# Nanobody variants against a Zf-TFIIB domain-containing protein

The target was a Zf-TFIIB domain-containing protein from Amycolatopsis.

Target sequence: MWLVECPSFWDQGLVRPLVTESGTVVLRCDSCQAVWPTLADFEEMEWVEPDEPDWLVGAGVHVRPGTVRWASRPDVEAAGLGSLKWRALP

Starting nanobody, numbered sequentially rather than by an antibody scheme: QLQLVESGGGLVQAGGSLRLSCTASGSAKLLGWFRQGPGKEREFVAVIPRKSDRTNYVDSVKGRFTISRDNAKNTLYLQMNSLKSEDTAVYYCAMRESLSTDTEDYWGKGTRVTVSS

Computed backbone of the complex, before any changes:
Amino acid sequence: MWLVECPSFWDQGLVRPLVTESGTVVLRCDSCQAVWPTLADFEEMEWVEPDEPDWLVGAGVHVRPGTVRWASRPDVEAAGLGSLKWRALP
Amino acid sequence: QLQLVESGGGLVQAGGSLRLSCTASGSAKLLGWFRQGPGKEREFVAVIPRKSDRTNYVDSVKGRFTISRDNAKNTLYLQMNSLKSEDTAVYYCAMRESLSTDTEDYWGKGTRVTVSS
């Protein structure tokens, strides 16, 4: 599922919900890997580019490779994001 | 109403520097520079959001170009150092106000930068 095309000037991927190791849901572009830790960050176009060693995106939330997965409908609903206009992958 | 006017372009020798500026909308969330070289498509150069200093650049300018802004003056800057002939292009200021997938981008008329050897 995805929300919108990546709003960045440098990329054209899809913004998709990501479940982190801690269970927090963040938004991530599936092409450039930019992360918006919260919906408010996304609305302000305030991205994070996580990197080694911690892959930290804020407030103790990490997106380490191998510890994350793309969110499902139940995941986004549990995170309080169910009212957003989620789209099926093409 | 929202008019973007670039300045600071000109002719410069390779290795030289120029600073481009542009009046930026106070409502824009994302501010950037693009360029179009002779016979080429317009390409992304640099971007900065309105609030943070998180920036991104095309690889070919990393370490040489610096994007910045002065929100009090509604001004976007591009400091271009160590210029190369391949940097020759018309440079465009760009702004994005909305998260919509519609084109909410605003573009300036462009300022020409010519780098001679």
């Amino acid at each position: 599922m995805w929300l919108v095309e990546c709003p960045s000037f440098w990329d054209q991927g899809l913004v998709r919900p990501l479940v982190t190791e801690s269970g927090t849901v963040v938004l991530r572009c599936d092409s450039c890997q930019a992360v918006w830790p919260t919906l408010a960050d996304f609305e302000e176009m305030e991205w994070v580019e996580p990197d080694e060693p911690d892959w930290l995106v804020g407030a103790g939330v990490h997106v380490r490779p191998g510890t994350v997965r793309w969110a499902s409908r139940p995941d986004v609903e549990a995170a309080g994001l169910g009212s957003l206009k989620w789209r099926a992958l093409p | 109403q929202l008019q973007l006017v670039e300045s600071g372009g000109g002719l410069v020798q390779a290795g030289g520097s120029l600073r481009l500026s542009c009046t930026a909308s106070g409502s824009a969330k994302l501010l950037g520079w693009f360029r179009q070289g002779p016979g080429k498509e317009r390409e992304f150069v640099a971007v900065i959001p309105r609030k943070s200093d998180r920036t991104n650049y095309v690889d070919s300018v990393k370490g040489r170009f610096t994007i910045s802004r002065d929100n009090a003056k509604n001004t976007l800057y591009l400091q271009m150092n160590s210029l190369k002939s391949e940097d020759t292009a018309v440079y465009y200021c760009a702004m994005r106000e909305s998260l919509s997938t519609d084109t909410e981008d605003y573009w300036g008329k462009g300022t020409r930068v010519t780098v001679s050897s």

Every structure and binding outcome here was a computed prediction, not a measurement.

## Contacts around target M45, E46 and W47

Trial 1 replaced P with R at position 49 and N with Y at position 56. The variant was predicted to bind worse than the starting design. Binder P49 had rested against target E46 and W47, and binder N56 against target W10. The larger side chains may have crowded these tryptophans, but no reliable pose emerged.

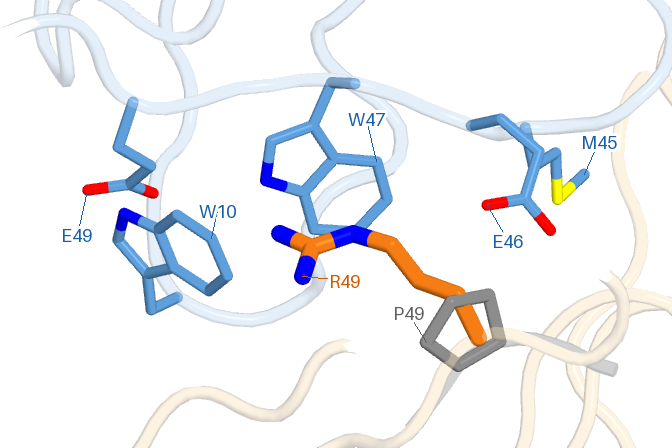
P to R at position 49, with the old side chain gray, the new one orange, and target W10, E46 and W47 blue. In every panel, a dashed line is a polar contact in that particular model; some don't hold up in repeat predictions, and the text doesn't count them.

Trial 2 changed L to D at position 30 and R to G at position 96. Predicted engagement with the target faded sharply. Both original residues had touched target F9 and M45, and binder R96 had hydrogen-bonded to the backbone of target P7. The variant could not be placed confidently; a carboxylate and a glycine probably covered this nonpolar patch poorly.

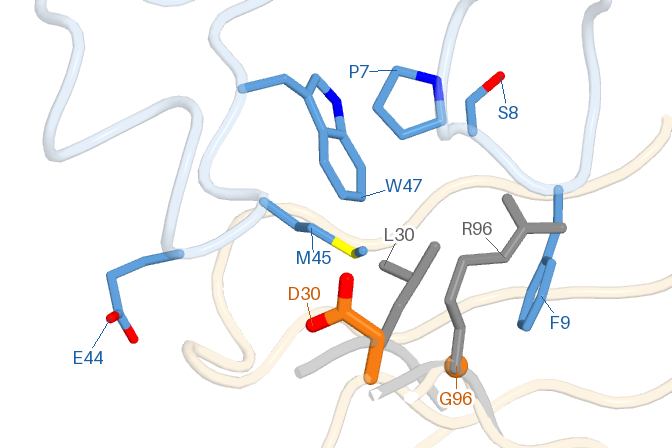
L to D at position 30 and R to G at position 96, overlaid on the earlier pose near target P7, F9 and M45.

Trial 3 combined P to Y at position 49 with R to L at position 54. This left a weaker predicted binder, with an uncertain pose. Leucine could not reproduce binder R54's salt bridge to target E46, and tyrosine may have been too bulky beside target W47. The two effects were not separated.

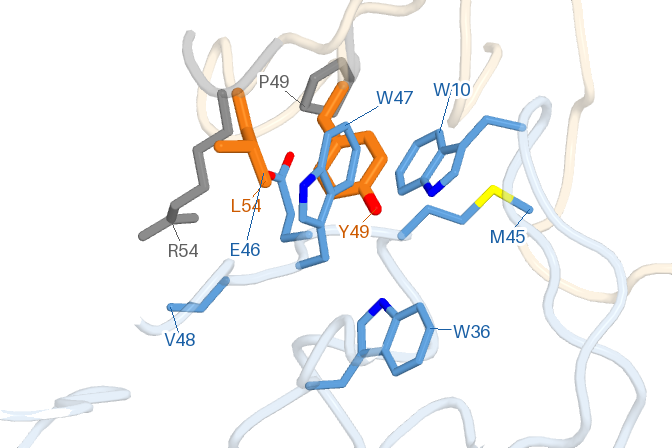
P to Y at position 49 and R to L at position 54, overlaid on the earlier pose near target E46 and W47.

Trial 4 paired R to L at position 54 with L to V at position 99. For modelled binding, the pair was beneficial, and this variant became the working design. Binder L54 traded arginine's polar bonds for packing against target W47 and V48. Binder V99 kept the contacts with target F42, E43 and M45 and added V4. Meanwhile, binder L30 and F34 shifted from target F9 to W10. Better nonpolar fit was a plausible cause, and the tolerance of L54 here cast suspicion on Y49 in trial 3.

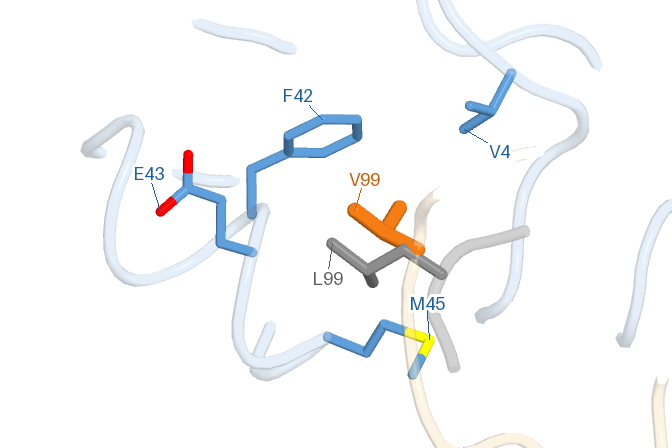
L to V at position 99, beside target V4, F42, E43 and M45.

## Around target W10 and D11

Trial 5 changed R to L at position 96 and S to G at position 98. Predicted affinity was far lower than the working design's. In that design, binder R96 lay against target W10 and M45 and formed a salt bridge with D11, while binder S98 only grazed target M45. No dependable pose was obtained, but losing the charge pair was a likely cost.

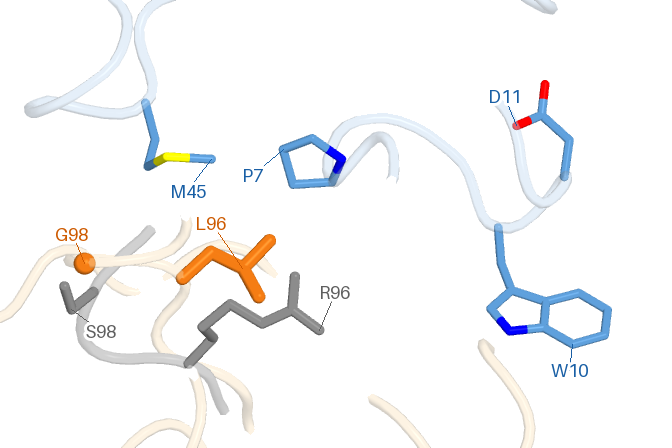
R to L at position 96 and S to G at position 98, near target W10, D11 and M45.

Trial 6 introduced V to S at position 47 and R to S at position 96. The variant was computed to be a far worse binder than the working design. Both original side chains had contacted target W10. Small, polar serines presumably left its ring less covered and target D11 unpaired, though the pose was unresolved.

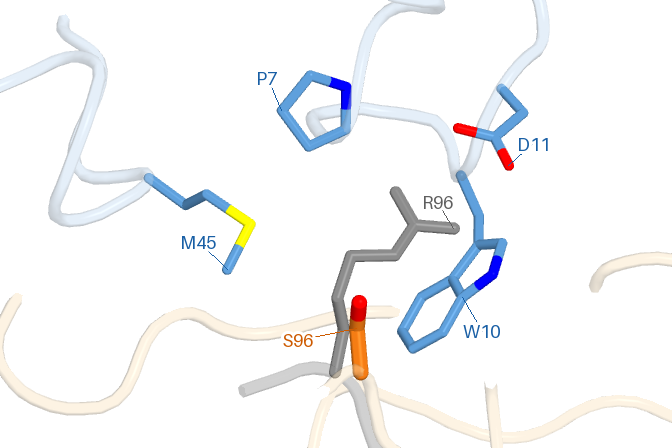
R to S at position 96, overlaid on the earlier pose near target W10, D11 and M45.

## Along target E44 to W47

Trial 7 changed P to W at position 49 and E to I at position 97. Modelled engagement fell steeply. Binder P49 had sat against target W47, whereas binder E97 had scarcely reached target M45. Crowding at position 49 seemed the likelier problem, although there was no trustworthy pose to check.

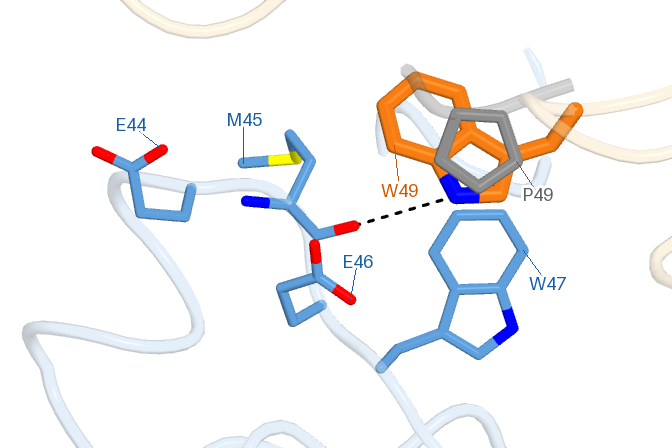
P to W at position 49, beside target M45, E46 and W47.

Trial 8 combined K to N at position 29 with L to F at position 30. These replacements left the binder much weaker in prediction, without a settled pose. Asparagine could not keep binder K29's salt bridge to target E44. Phenylalanine may also have fitted poorly where leucine had nestled among target P7, W10, M45 and W47.

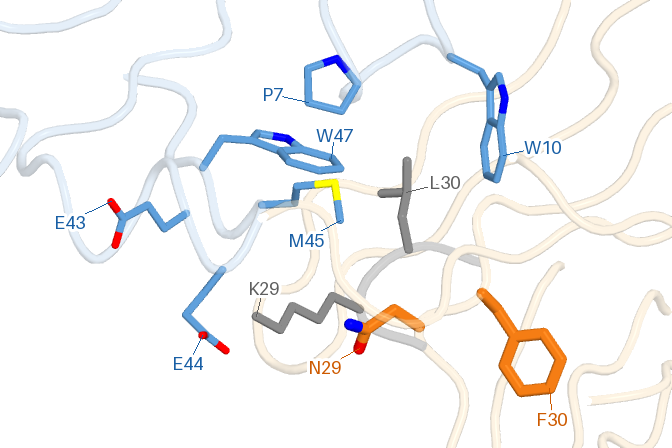
K to N at position 29 and L to F at position 30, overlaid on the earlier pose near target W10, E44 and M45.

Trial 9 changed K to R at position 29 and S to Y at position 52. For predicted binding, this was strongly detrimental. Arginine retained the charge that had paired with target E44, so its shape, or disruption of binder S52's hydrogen bonds to target E46, may have mattered. The pose was too uncertain to tell.

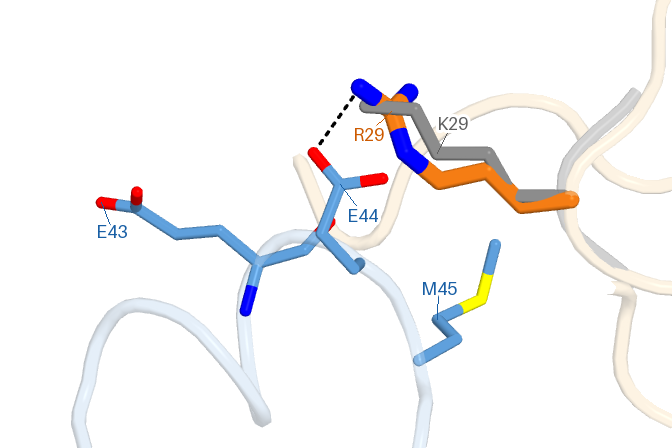
K to R at position 29, near target E43, E44 and M45.

Trial 10 introduced L to Y at position 31 and P to Q at position 49. Predicted affinity was higher, and both replacements joined the working design. Binder Q49 lay against target E46 and W47 and hydrogen-bonded to the W47 backbone, while binder N56 gained a hydrogen bond to target E49. Position 31 only brushed target W10, before and after. The contacts suggested glutamine, a slender hydrogen-bond donor, as the contributor, but it was never tested alone.

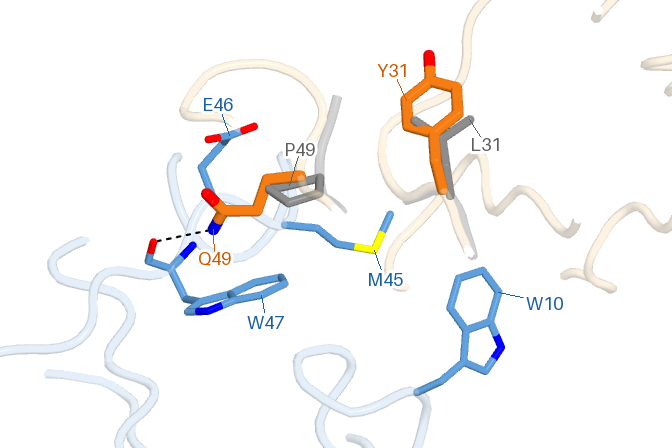
L to Y at position 31 and P to Q at position 49, near target W10, E46 and W47.

## The surface spanning target W10 and M45

Trial 11 changed L to K at position 54 and R to F at position 96. The variant was predicted to bind worse than the working design. Binder K54 only skimmed target W47, V48 and E49, where leucine had packed. Binder F96 touched target F9 and M45 but lost W10 and the D11 salt bridge. Aromatic packing apparently did not make up for these losses.

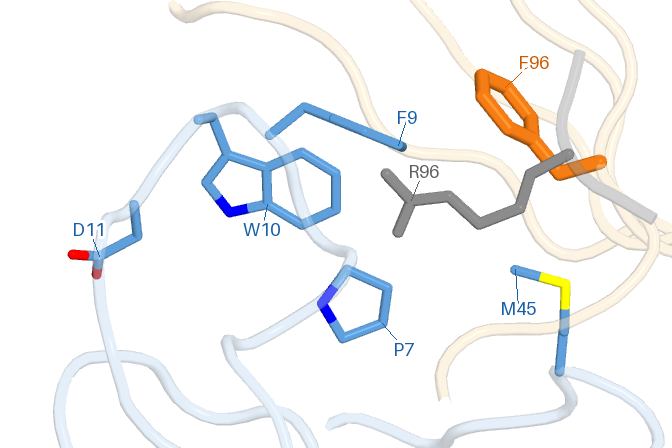
R to F at position 96, among target F9, W10, D11 and M45.

Trial 12 paired G to R at position 32 with A to V at position 94. Expected engagement dropped greatly. Binder A94 had packed against target W10, with binder G32 at that residue's fringe. No convincing pose formed, perhaps because the larger side chains took the space the tryptophan needed.

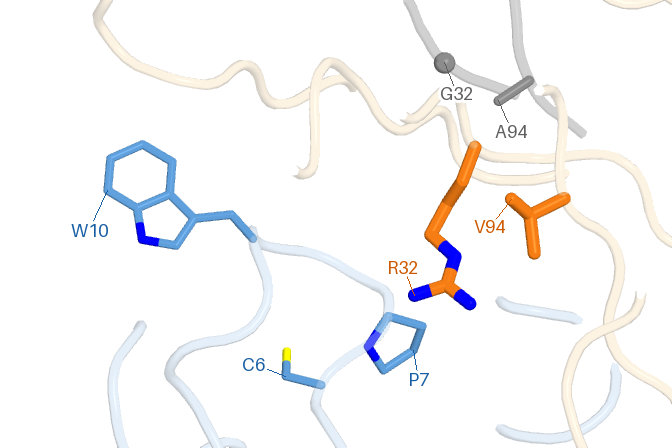
G to R at position 32 and A to V at position 94, near target C6, P7 and W10.

Trial 13 changed L to I at position 30 and V to M at position 99. This left a far weaker modelled binder. Binder I30 kept leucine's partners, but binder M99 lost target V4 and E43 while gaining P7. Elsewhere, binder Q49 and S52 lost their packing and hydrogen bonds, respectively, with target E46. These conservative-looking replacements may have shifted the whole binder.

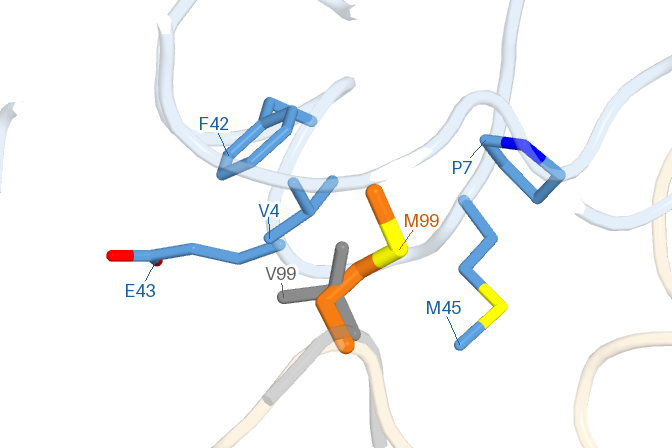
V to M at position 99, near target V4, P7, F42 and M45.

Trial 14 combined G to D at position 32 with S to I at position 98. As far as computed binding went, the pair was very harmful. The original residues had made only marginal contact with target W10 and M45, respectively, and the new pose was unreliable, so contacts did not explain the loss.

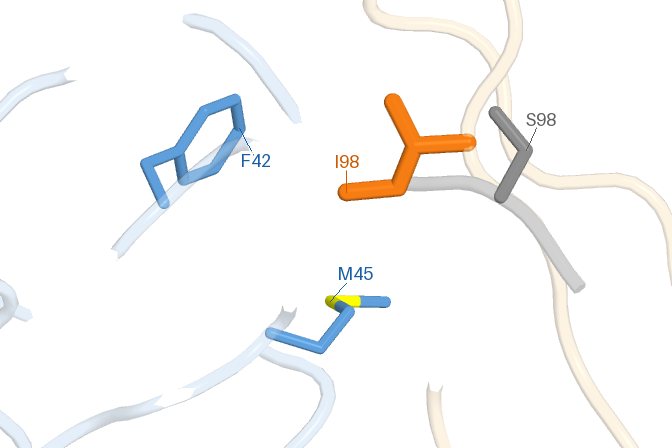
S to I at position 98, near target F42 and M45.

Trial 15 changed Y to F at position 31 and G to D at position 32. Predicted affinity was much lower, again with no firm pose. Both positions had only grazed target W10. Every variant replacing binder G32 had now fared badly, suggesting little tolerance for bulk or charge there, although each carried a second replacement.

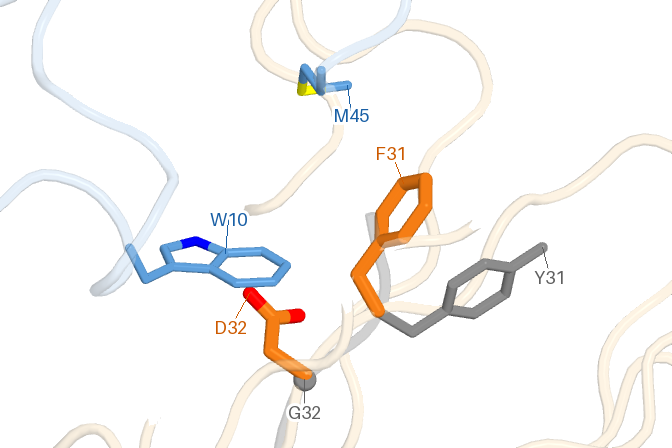
Y to F at position 31 and G to D at position 32, overlaid on the earlier pose near target W10 and M45.

## The target helix at F42 to E44

Trial 16 introduced R to L at position 50 and V to A at position 99. The variant was modelled as a far poorer binder than the working design. Position 50 lost its backbone hydrogen bond to target E46. Binder A99 still touched target F42 and M45 but appeared too short to reach V4 and E43.

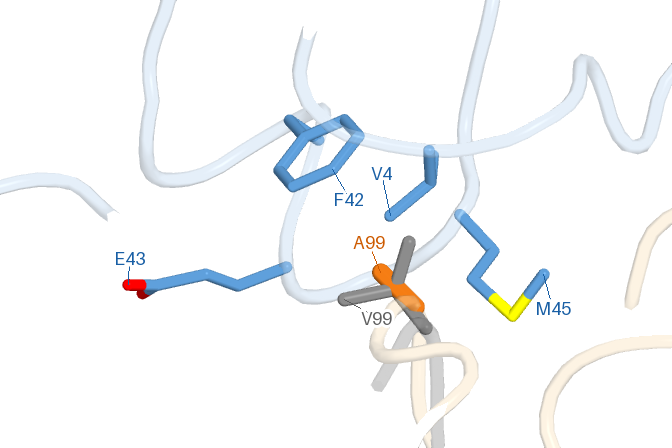
V to A at position 99, beside target V4, F42, E43 and M45.

Trial 17 changed only K to E at position 29. Predicted engagement weakened drastically. Lysine's packing against target E44 and M45 and its salt bridge with E44 vanished, and glutamate found no stable partner, probably because like charges repelled. The disturbance spread: binder L30 lost contact with target W47, and binder Q49 lost its hydrogen bond to that residue.

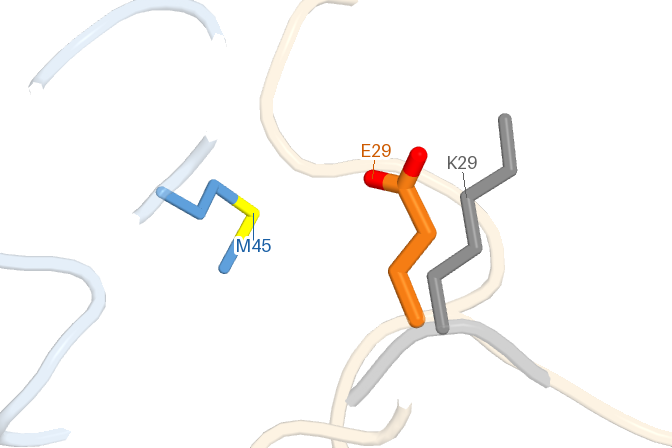
K to E at position 29 near target M45, with the old binder overlaid on the new pose.

Trial 18 changed only S to Y at position 100. This left a stronger predicted binder, which became the working design. Serine had made no lasting contact, whereas tyrosine lay against target F42 and E43 and hydrogen-bonded to E43. Its long ring and polar tip apparently suited this partly aromatic, partly acidic helix.

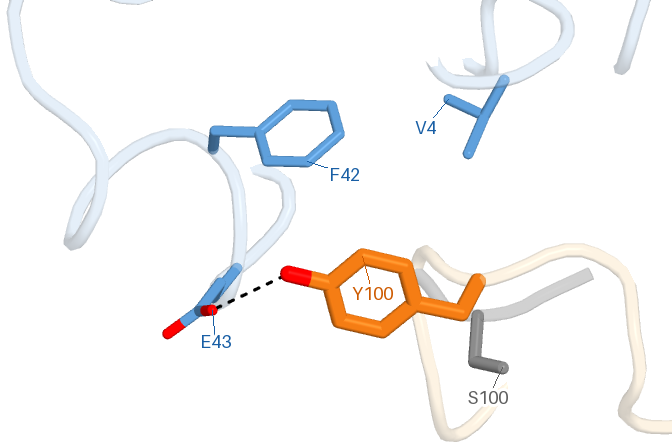
S to Y at position 100, near target V4, F42 and E43.

## The whole interface

The best design, predicted to bind far better than the start, carried L to Y at position 31, P to Q at 49, R to L at 54, L to V at 99 and S to Y at 100.

Final sequence: QLQLVESGGGLVQAGGSLRLSCTASGSAKLYGWFRQGPGKEREFVAVIQRKSDLTNYVDSVKGRFTISRDNAKNTLYLQMNSLKSEDTAVYYCAMRESVYTDTEDYWGKGTRVTVSS

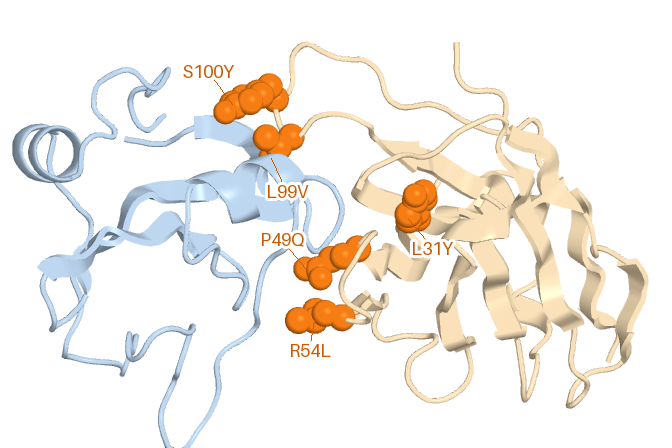
The final complex, with the target pale blue, the binder pale orange and side chains differing from the start as orange spheres.

The predictions favored a nonpolar cradle for target W10, built from binder L30, F34, F44, V47 and A94, with glycine kept at position 32. They also favored positive partners for the target's acids: binder K29 for target E44, and binder R96 for target D11. Along target E46 to E49, the preferred binder residues were a hydrogen-bonding glutamine at 49, a small serine at 52, leucine at 54 and asparagine at 56. Against the target helix, they were a compact valine at 99 and tyrosine at 100.

The predictions argued against an acid at binder position 29, aromatics or arginine at 49, charged side chains at 32, alanine or methionine at 99, and replacing L30 or R96. Only positions 29 and 100 were tested alone, so the other preferences remained inferences from paired replacements and modelled contacts.